# Fitting a nanobody to a DUF302 protein

The starting design is a 122-residue nanobody that sets all three of its binding loops, the CDRs, against a largely helical face of a DUF302 domain-containing protein from Candidatus Moranbacteria. All structures and binding effects here are computed, not measured.

Target sequence: METTNYGFSKVVSLPFAEAIAKVKEVLALEGFGQLTEIDVQTKMKEKVGADMEPYVILGMCNPSLAYQALQIETEIGLLLPCNVIVYEKDGIVRIAVQKPSLMSRVVGKEALKPVVDEAEIRMLEAMENIE

Starting nanobody: QVQLQESGGGLVQAGGSLRLSCAASGTISSNNFEGWYRQAPGKERELVASITSYGITYYADSVKGRFTISRDNAKNTVYLQMNSLKPEDTAVYYCAVVDFPSRGGFSYEDYWGQGTQVTVSS

Numbering runs sequentially along each chain, without an antibody scheme. CDR1 sits on the target helix running through Ser64, Tyr67 and Gln68. CDR2 bridges that helix and another bearing target Pro114, Val115 and Glu118, while CDR3 reaches past target Pro63 to a patch of strand.

Each variant is made from the parent sequence, meaning the best design so far, and compared with it.

## CDR2 and the base of CDR3

Does Ile56→Thr + Val98→Leu undermine what the parent sequence already does well?

Prediction: Yes, severely. In the parent, binder Ile56 rests against target Gln68, Pro114, Val115 and Glu118, and binder Val98 meets target Tyr67. Threonine is smaller and more polar than isoleucine, while leucine needs more room than valine. The variant cannot be placed reliably on the target, and either mutation could be responsible.

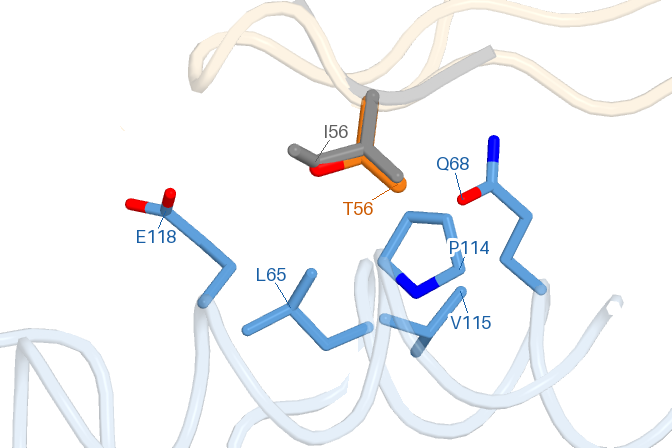
Binder Ile56→Thr, with the old side chain in gray, the new one in orange, and target residues including Gln68, Pro114 and Glu118 in blue. Each close-up shows one of several predicted models, with close polar atoms joined by dashes; only those that persist from model to model count as bonds in the text.

Does binding survive Tyr54→Asp + Val98→Ile intact?

Prediction: No, it weakens sharply. The parent's Tyr54 hydrogen-bonds to target Asn62 and lies against Leu65, Glu118 and Arg122. Aspartate removes the ring and could put a negative charge near target Glu118, while isoleucine adds bulk beside target Tyr67. Both are plausible costs, but no dependable pose emerges to check them against.

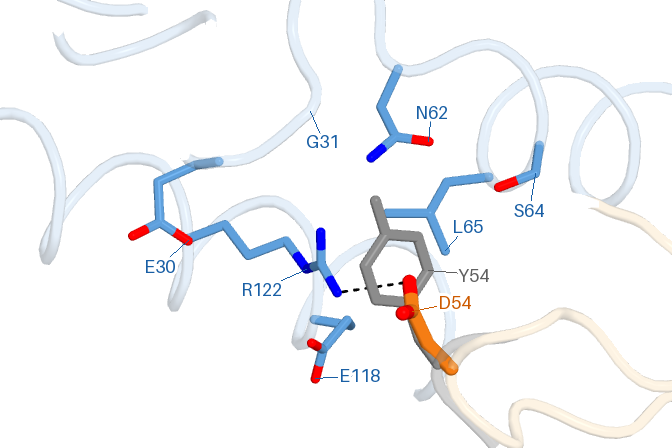
Binder Tyr54→Asp among target Asn62, Leu65, Glu118 and Arg122.

Is the Thr52→Ala + Val98→Thr variant a stronger or weaker binder than the parent sequence?

Prediction: Much weaker, with no clear binding position. Alanine trims a binder side chain that touches target Gln68. Threonine keeps valine's shape but trades a methyl group for a hydroxyl, which may suit the ring of target Tyr67 less well.

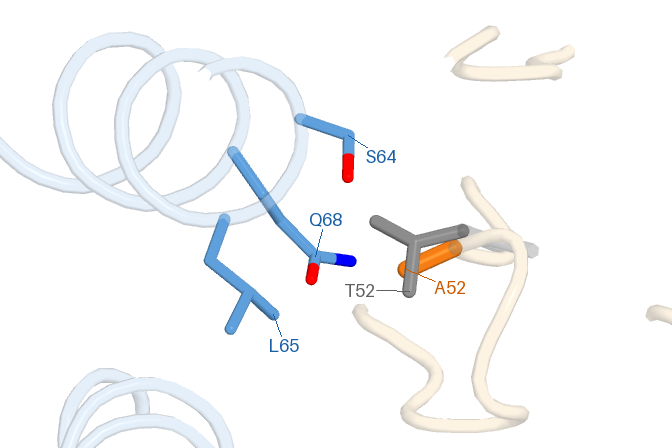
Binder Thr52→Ala, overlaid on the parent's pose, near target Ser64, Leu65 and Gln68.

## CDR3 around target Pro63

Does Phe100→Leu + Arg103→Leu reduce binding to the target?

Prediction: Yes, greatly. Binder Phe100 nestles against target Pro63, Ser64 and Tyr67, while binder Arg103 reaches target Ala28 and Leu29. Aromatic rings often stack well on proline, so leucine may be a poor substitute at 100. The variant's placement is uncertain, though, and the two effects cannot be separated.

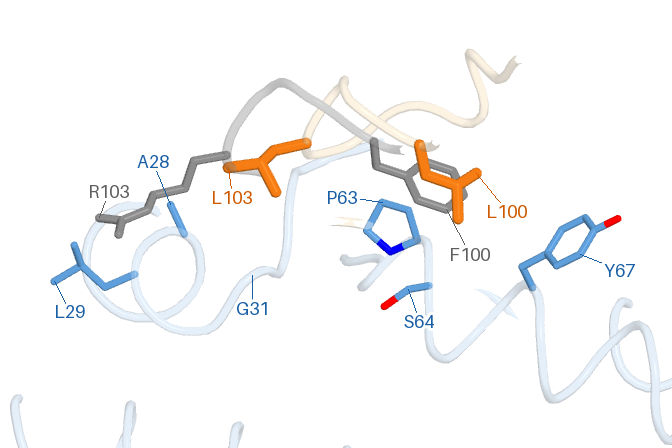
Binder Phe100→Leu + Arg103→Leu with target Ala28, Leu29, Pro63 and Tyr67.

Were the binder to carry Ser50→Thr + Phe100→Tyr, how would it fare?

Prediction: Likely far worse than the parent sequence. These mutations add only a methyl where the binder hydrogen-bonds to target Gln68 and a hydroxyl on the ring beside target Pro63. Yet no convincing complex forms, suggesting that at least one site has little tolerance for extra atoms.

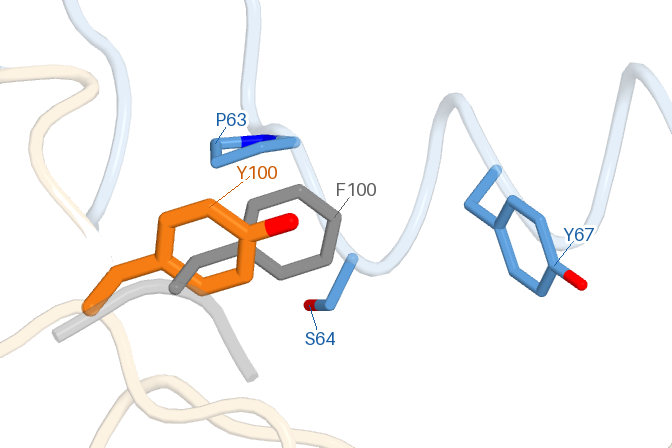
Binder Phe100→Tyr beside target Pro63, Ser64 and Tyr67.

## Across the helical face

Does the Asn31→Ile + Tyr54→Leu variant enhance binding?

Prediction: No, it reduces binding steeply and leaves the pose unresolved. The parent's Asn31 and Tyr54 hydrogen-bond to target Ser64 and Asn62, respectively. Neither replacement side chain can form such a bond, which may explain the loss.

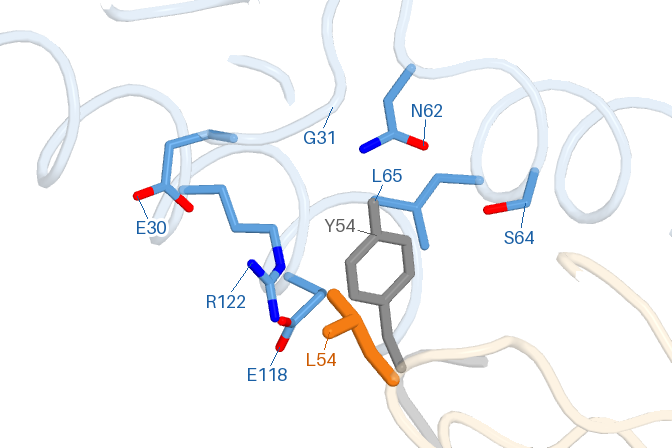
Binder Tyr54→Leu, overlaid on the parent's pose, near target Asn62, Leu65, Glu118 and Arg122.

Does Phe33→Asn + Tyr58→Met undermine the parent sequence's hold on the target?

Prediction: Yes, badly. Binder Phe33 covers target Tyr67, Gln68 and Gln71, and binder Tyr58 leans on target Ile72 and Ala111. A small amide and a flexible chain probably cover this surface less well than the rings do, though the variant's own contacts cannot be read reliably.

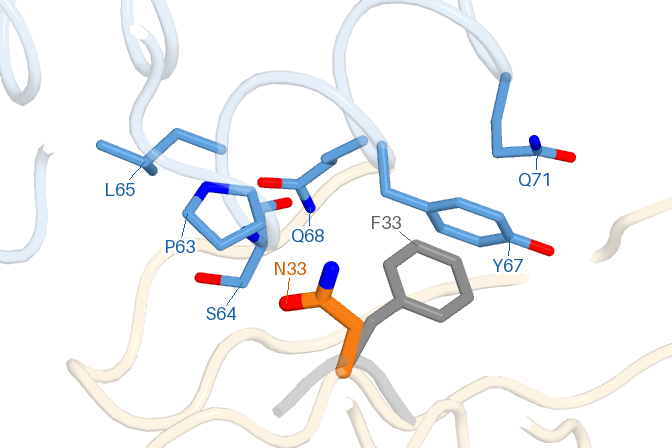
Binder Phe33→Asn, overlaid on the parent's pose, facing target Tyr67, Gln68 and Gln71.

Does binding come through Tyr58→Arg + Phe106→Met intact?

Prediction: No, it falls a long way. Arginine would bring a charge to the target's nonpolar Ile72 and Ala111. Methionine replaces the binder ring that lies over target Gly33, Leu35, Cys61 and Pro63. Without a trustworthy pose, both remain possible causes.

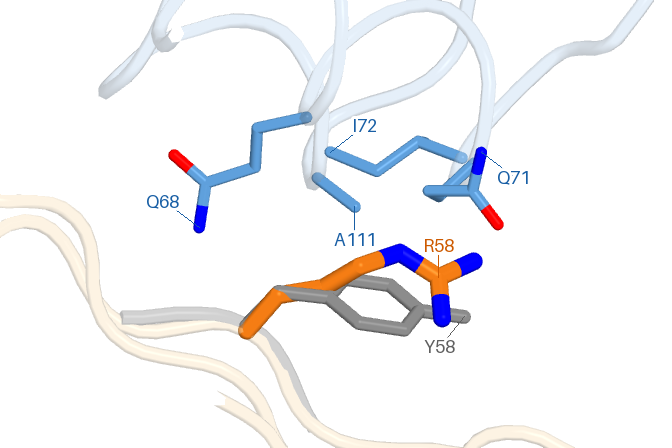
Binder Tyr58→Arg, overlaid on the parent's pose, near target Ile72 and Ala111.

Is Phe33→Pro + Phe100→Tyr a stronger or weaker binder than the parent sequence?

Prediction: Far weaker, with no settled position on the target. Both parent rings touch target Tyr67. Proline removes one and constrains the backbone, while tyrosine makes the other longer and more polar. Tyrosine at binder position 100 has now appeared in two losing pairs, but never alone.

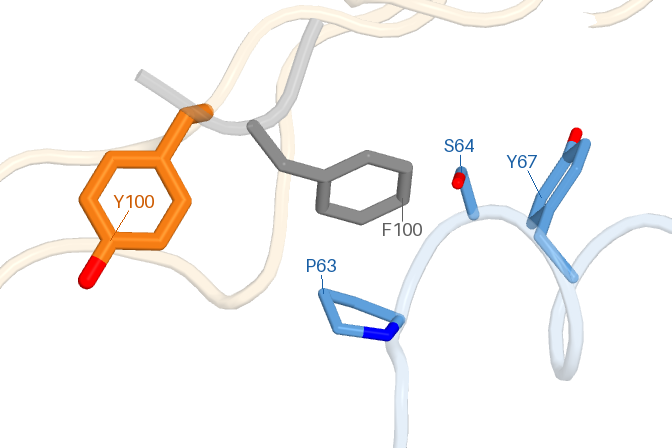
Binder Phe100→Tyr, overlaid on the parent's pose, with target Pro63, Ser64 and Tyr67.

Does Ile56→Thr + Asp110→Glu reduce binding?

Prediction: Yes, heavily, and the binder's placement becomes unreliable. Binder Ile56 spans the two target helices, whereas binder Asp110 makes no lasting contact with the target. The contacts do not reveal which mutation matters, and an indirect effect on CDR3's shape is possible. The starting design is still the parent sequence.

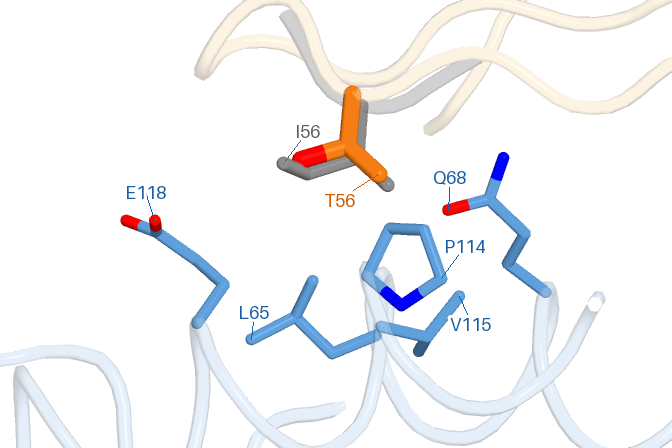
Binder Ile56→Thr, overlaid on the parent's pose, near target Gln68, Pro114, Val115 and Glu118.

## The tip of CDR3

Were the binder to carry Arg103→Val + Gly105→Ser, how would it fare?

Prediction: Likely better than the parent sequence. Where the binder's arginine reaches target Ala28 and Leu29, valine settles against target Gly31 and Pro63. A compact, nonpolar side chain plausibly suits that surface. Binder Gly105 only grazes target Pro63 and its replacement makes no steady contact, so any contribution from serine may come through loop shape. Both mutations are carried forward.

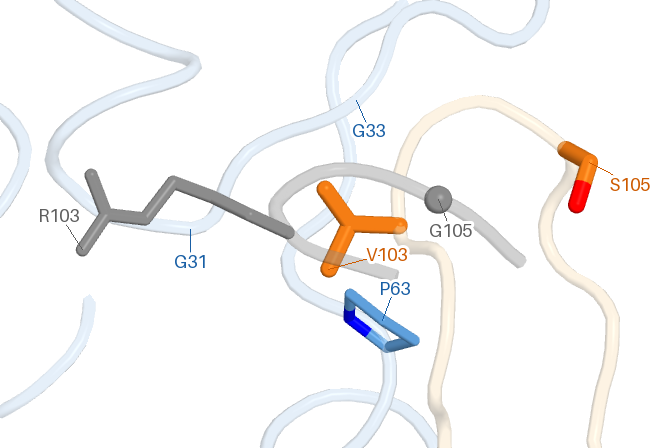
Binder Arg103→Val + Gly105→Ser, with the old binder overlaid on the new pose, near target Gly31, Gly33 and Pro63.

## The contacts around target Ser64 and Gln68

Does the Tyr54→Phe + Thr57→Ser variant enhance binding?

Prediction: No, it reduces binding. Binder Phe54 still touches target Asn62, Leu65 and Arg122, but loses the hydrogen bond to Asn62 and the contact with Glu118. Binder position 57 just brushes target Gln68 either way, making the missing tyrosine hydroxyl the likelier cause. Although binder Asn31 gains a hydrogen bond to the backbone of target Ser64, the variant is dropped.

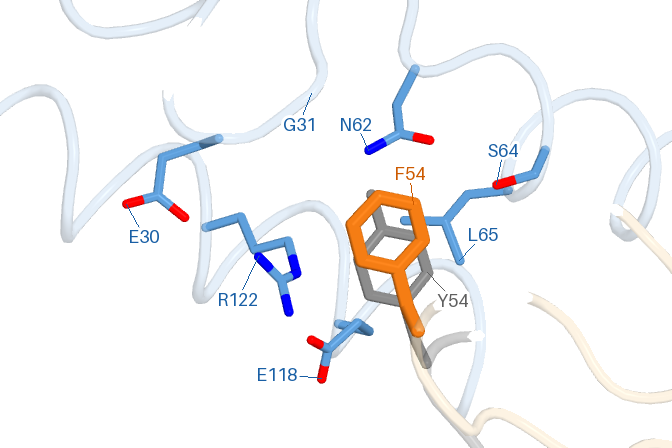
Binder Tyr54→Phe among target Asn62, Leu65, Glu118 and Arg122.

Does Asn32→Tyr + Ile56→Val undermine what the parent sequence does well?

Prediction: No, it builds on it. Binder Val56 gives up isoleucine's packing against target Gln68, but keeps the backbone hydrogen bond to it and still meets target Pro114, Val115 and Glu118. Binder position 32 only skims target Ser64, before and after. These contacts do not explain the gain. The pair joins the parent sequence.

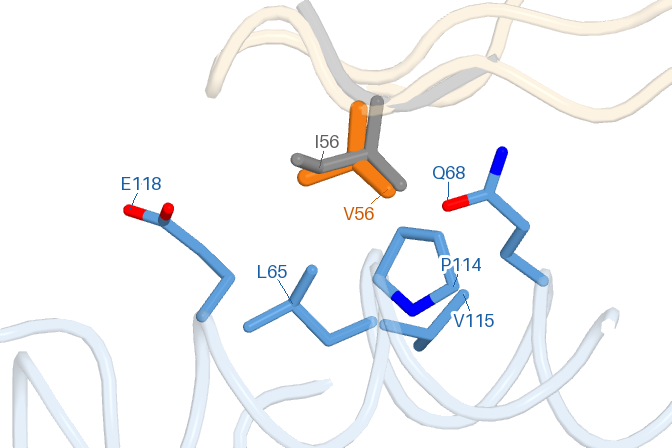
Binder Ile56→Val beside target Gln68, Pro114, Val115 and Glu118.

Does binding survive Val56→Thr + Ser102→Thr intact?

Prediction: Yes, and it improves. Binder Thr56 keeps valine's contacts and adds a hydrogen bond to target Gln68, a plausible benefit of having a hydroxyl on a similar shape. Binder position 102 stays without a steady contact, though neighboring Val103 trades a contact with target Gly33 for one with target Phe32. Both mutations are kept.

Threonine at 56 also appears in two earlier, losing variants. Those losses may therefore reflect its partner mutations or the different parent sequence.

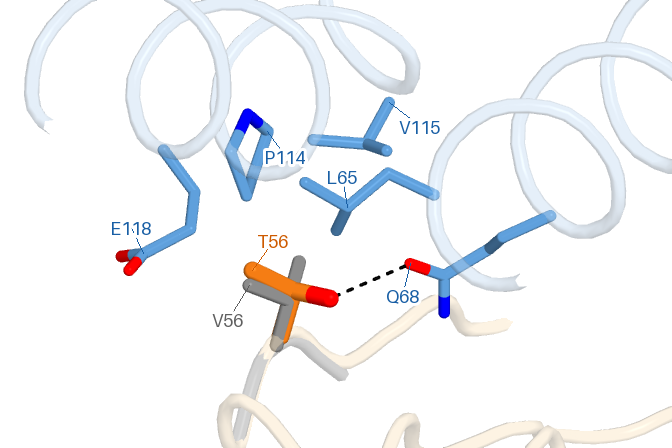
Binder Val56→Thr beside target Gln68, Pro114, Val115 and Glu118.

## Target Tyr67 and its surroundings

Is the Thr56→Arg + Val98→Thr variant a stronger or weaker binder than the parent sequence?

Prediction: Much weaker, with no well-defined complex. Arginine removes the binder's hydroxyl beside target Gln68 and may be too long for the site, even with the target's acidic Glu118 nearby. Threonine at 98 again makes the contact with target Tyr67 more polar. The parent sequence stays.

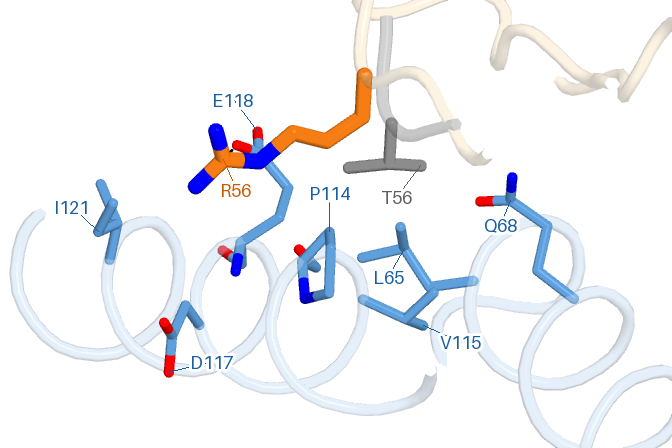
Binder Thr56→Arg among target Gln68, Pro114, Asp117 and Glu118.

Does Tyr32→Asn + Val98→Thr reduce binding to the target?

Prediction: Yes, drastically, and the pose becomes uncertain. Binder position 32 makes only glancing contact with target Ser64, and earlier parents sit on the target with asparagine there. That points toward the loss of binder Val98 against target Tyr67, although the pair does not isolate it. Neither mutation is kept.

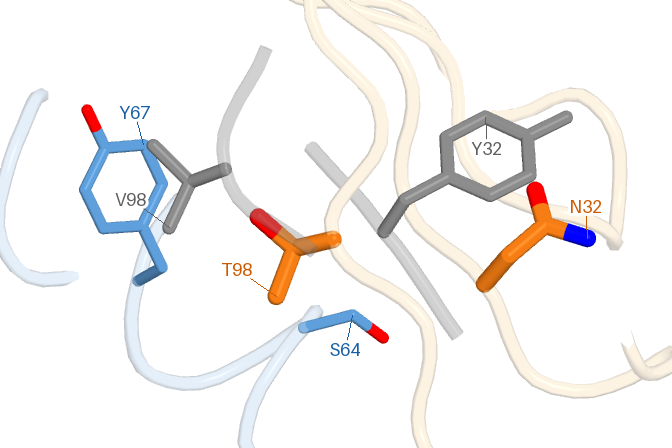
Binder Tyr32→Asn + Val98→Thr with target Ser64 and Tyr67.

## The whole interface

The best design carries Asn32→Tyr + Ile56→Thr + Ser102→Thr + Arg103→Val + Gly105→Ser. It is predicted to bind far better than the starting design, and its interface is modelled with confidence.

Final nanobody: QVQLQESGGGLVQAGGSLRLSCAASGTISSNYFEGWYRQAPGKERELVASITSYGTTYYADSVKGRFTISRDNAKNTVYLQMNSLKPEDTAVYYCAVVDFPTVGSFSYEDYWGQGTQVTVSS

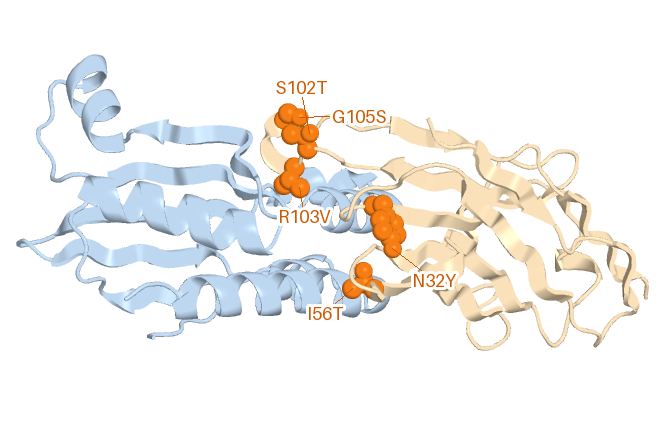
The final complex, with the target in pale blue, the binder in pale orange, and side chains that differ from the start as orange spheres.

The predictions favor keeping the binder's aromatic contacts: Phe33 and Phe100 around target Tyr67, Tyr58 on target Ile72 and Ala111, and Phe106 over target Leu35, Cys61 and Pro63. At binder position 54 they favor tyrosine, apparently for its hydrogen bond to target Asn62 as well as its ring.

Among those rings, compact side chains fare best. Binder Ser50, Thr52 and Thr56 surround target Gln68, with Ser50 and Thr56 supplying hydrogen bonds, and binder Asn31 bonds to target Ser64. Nonpolar valine is favored at binder position 98, against target Tyr67, and at 103, against target Gly31, Phe32 and Pro63.

The predictions disfavor replacing the interface rings, putting a charge at binder positions 54, 56 or 58, and altering Val98, where every variant with leucine, isoleucine or threonine fares far worse. Because all mutations come in pairs, each of these single-position preferences remains an inference.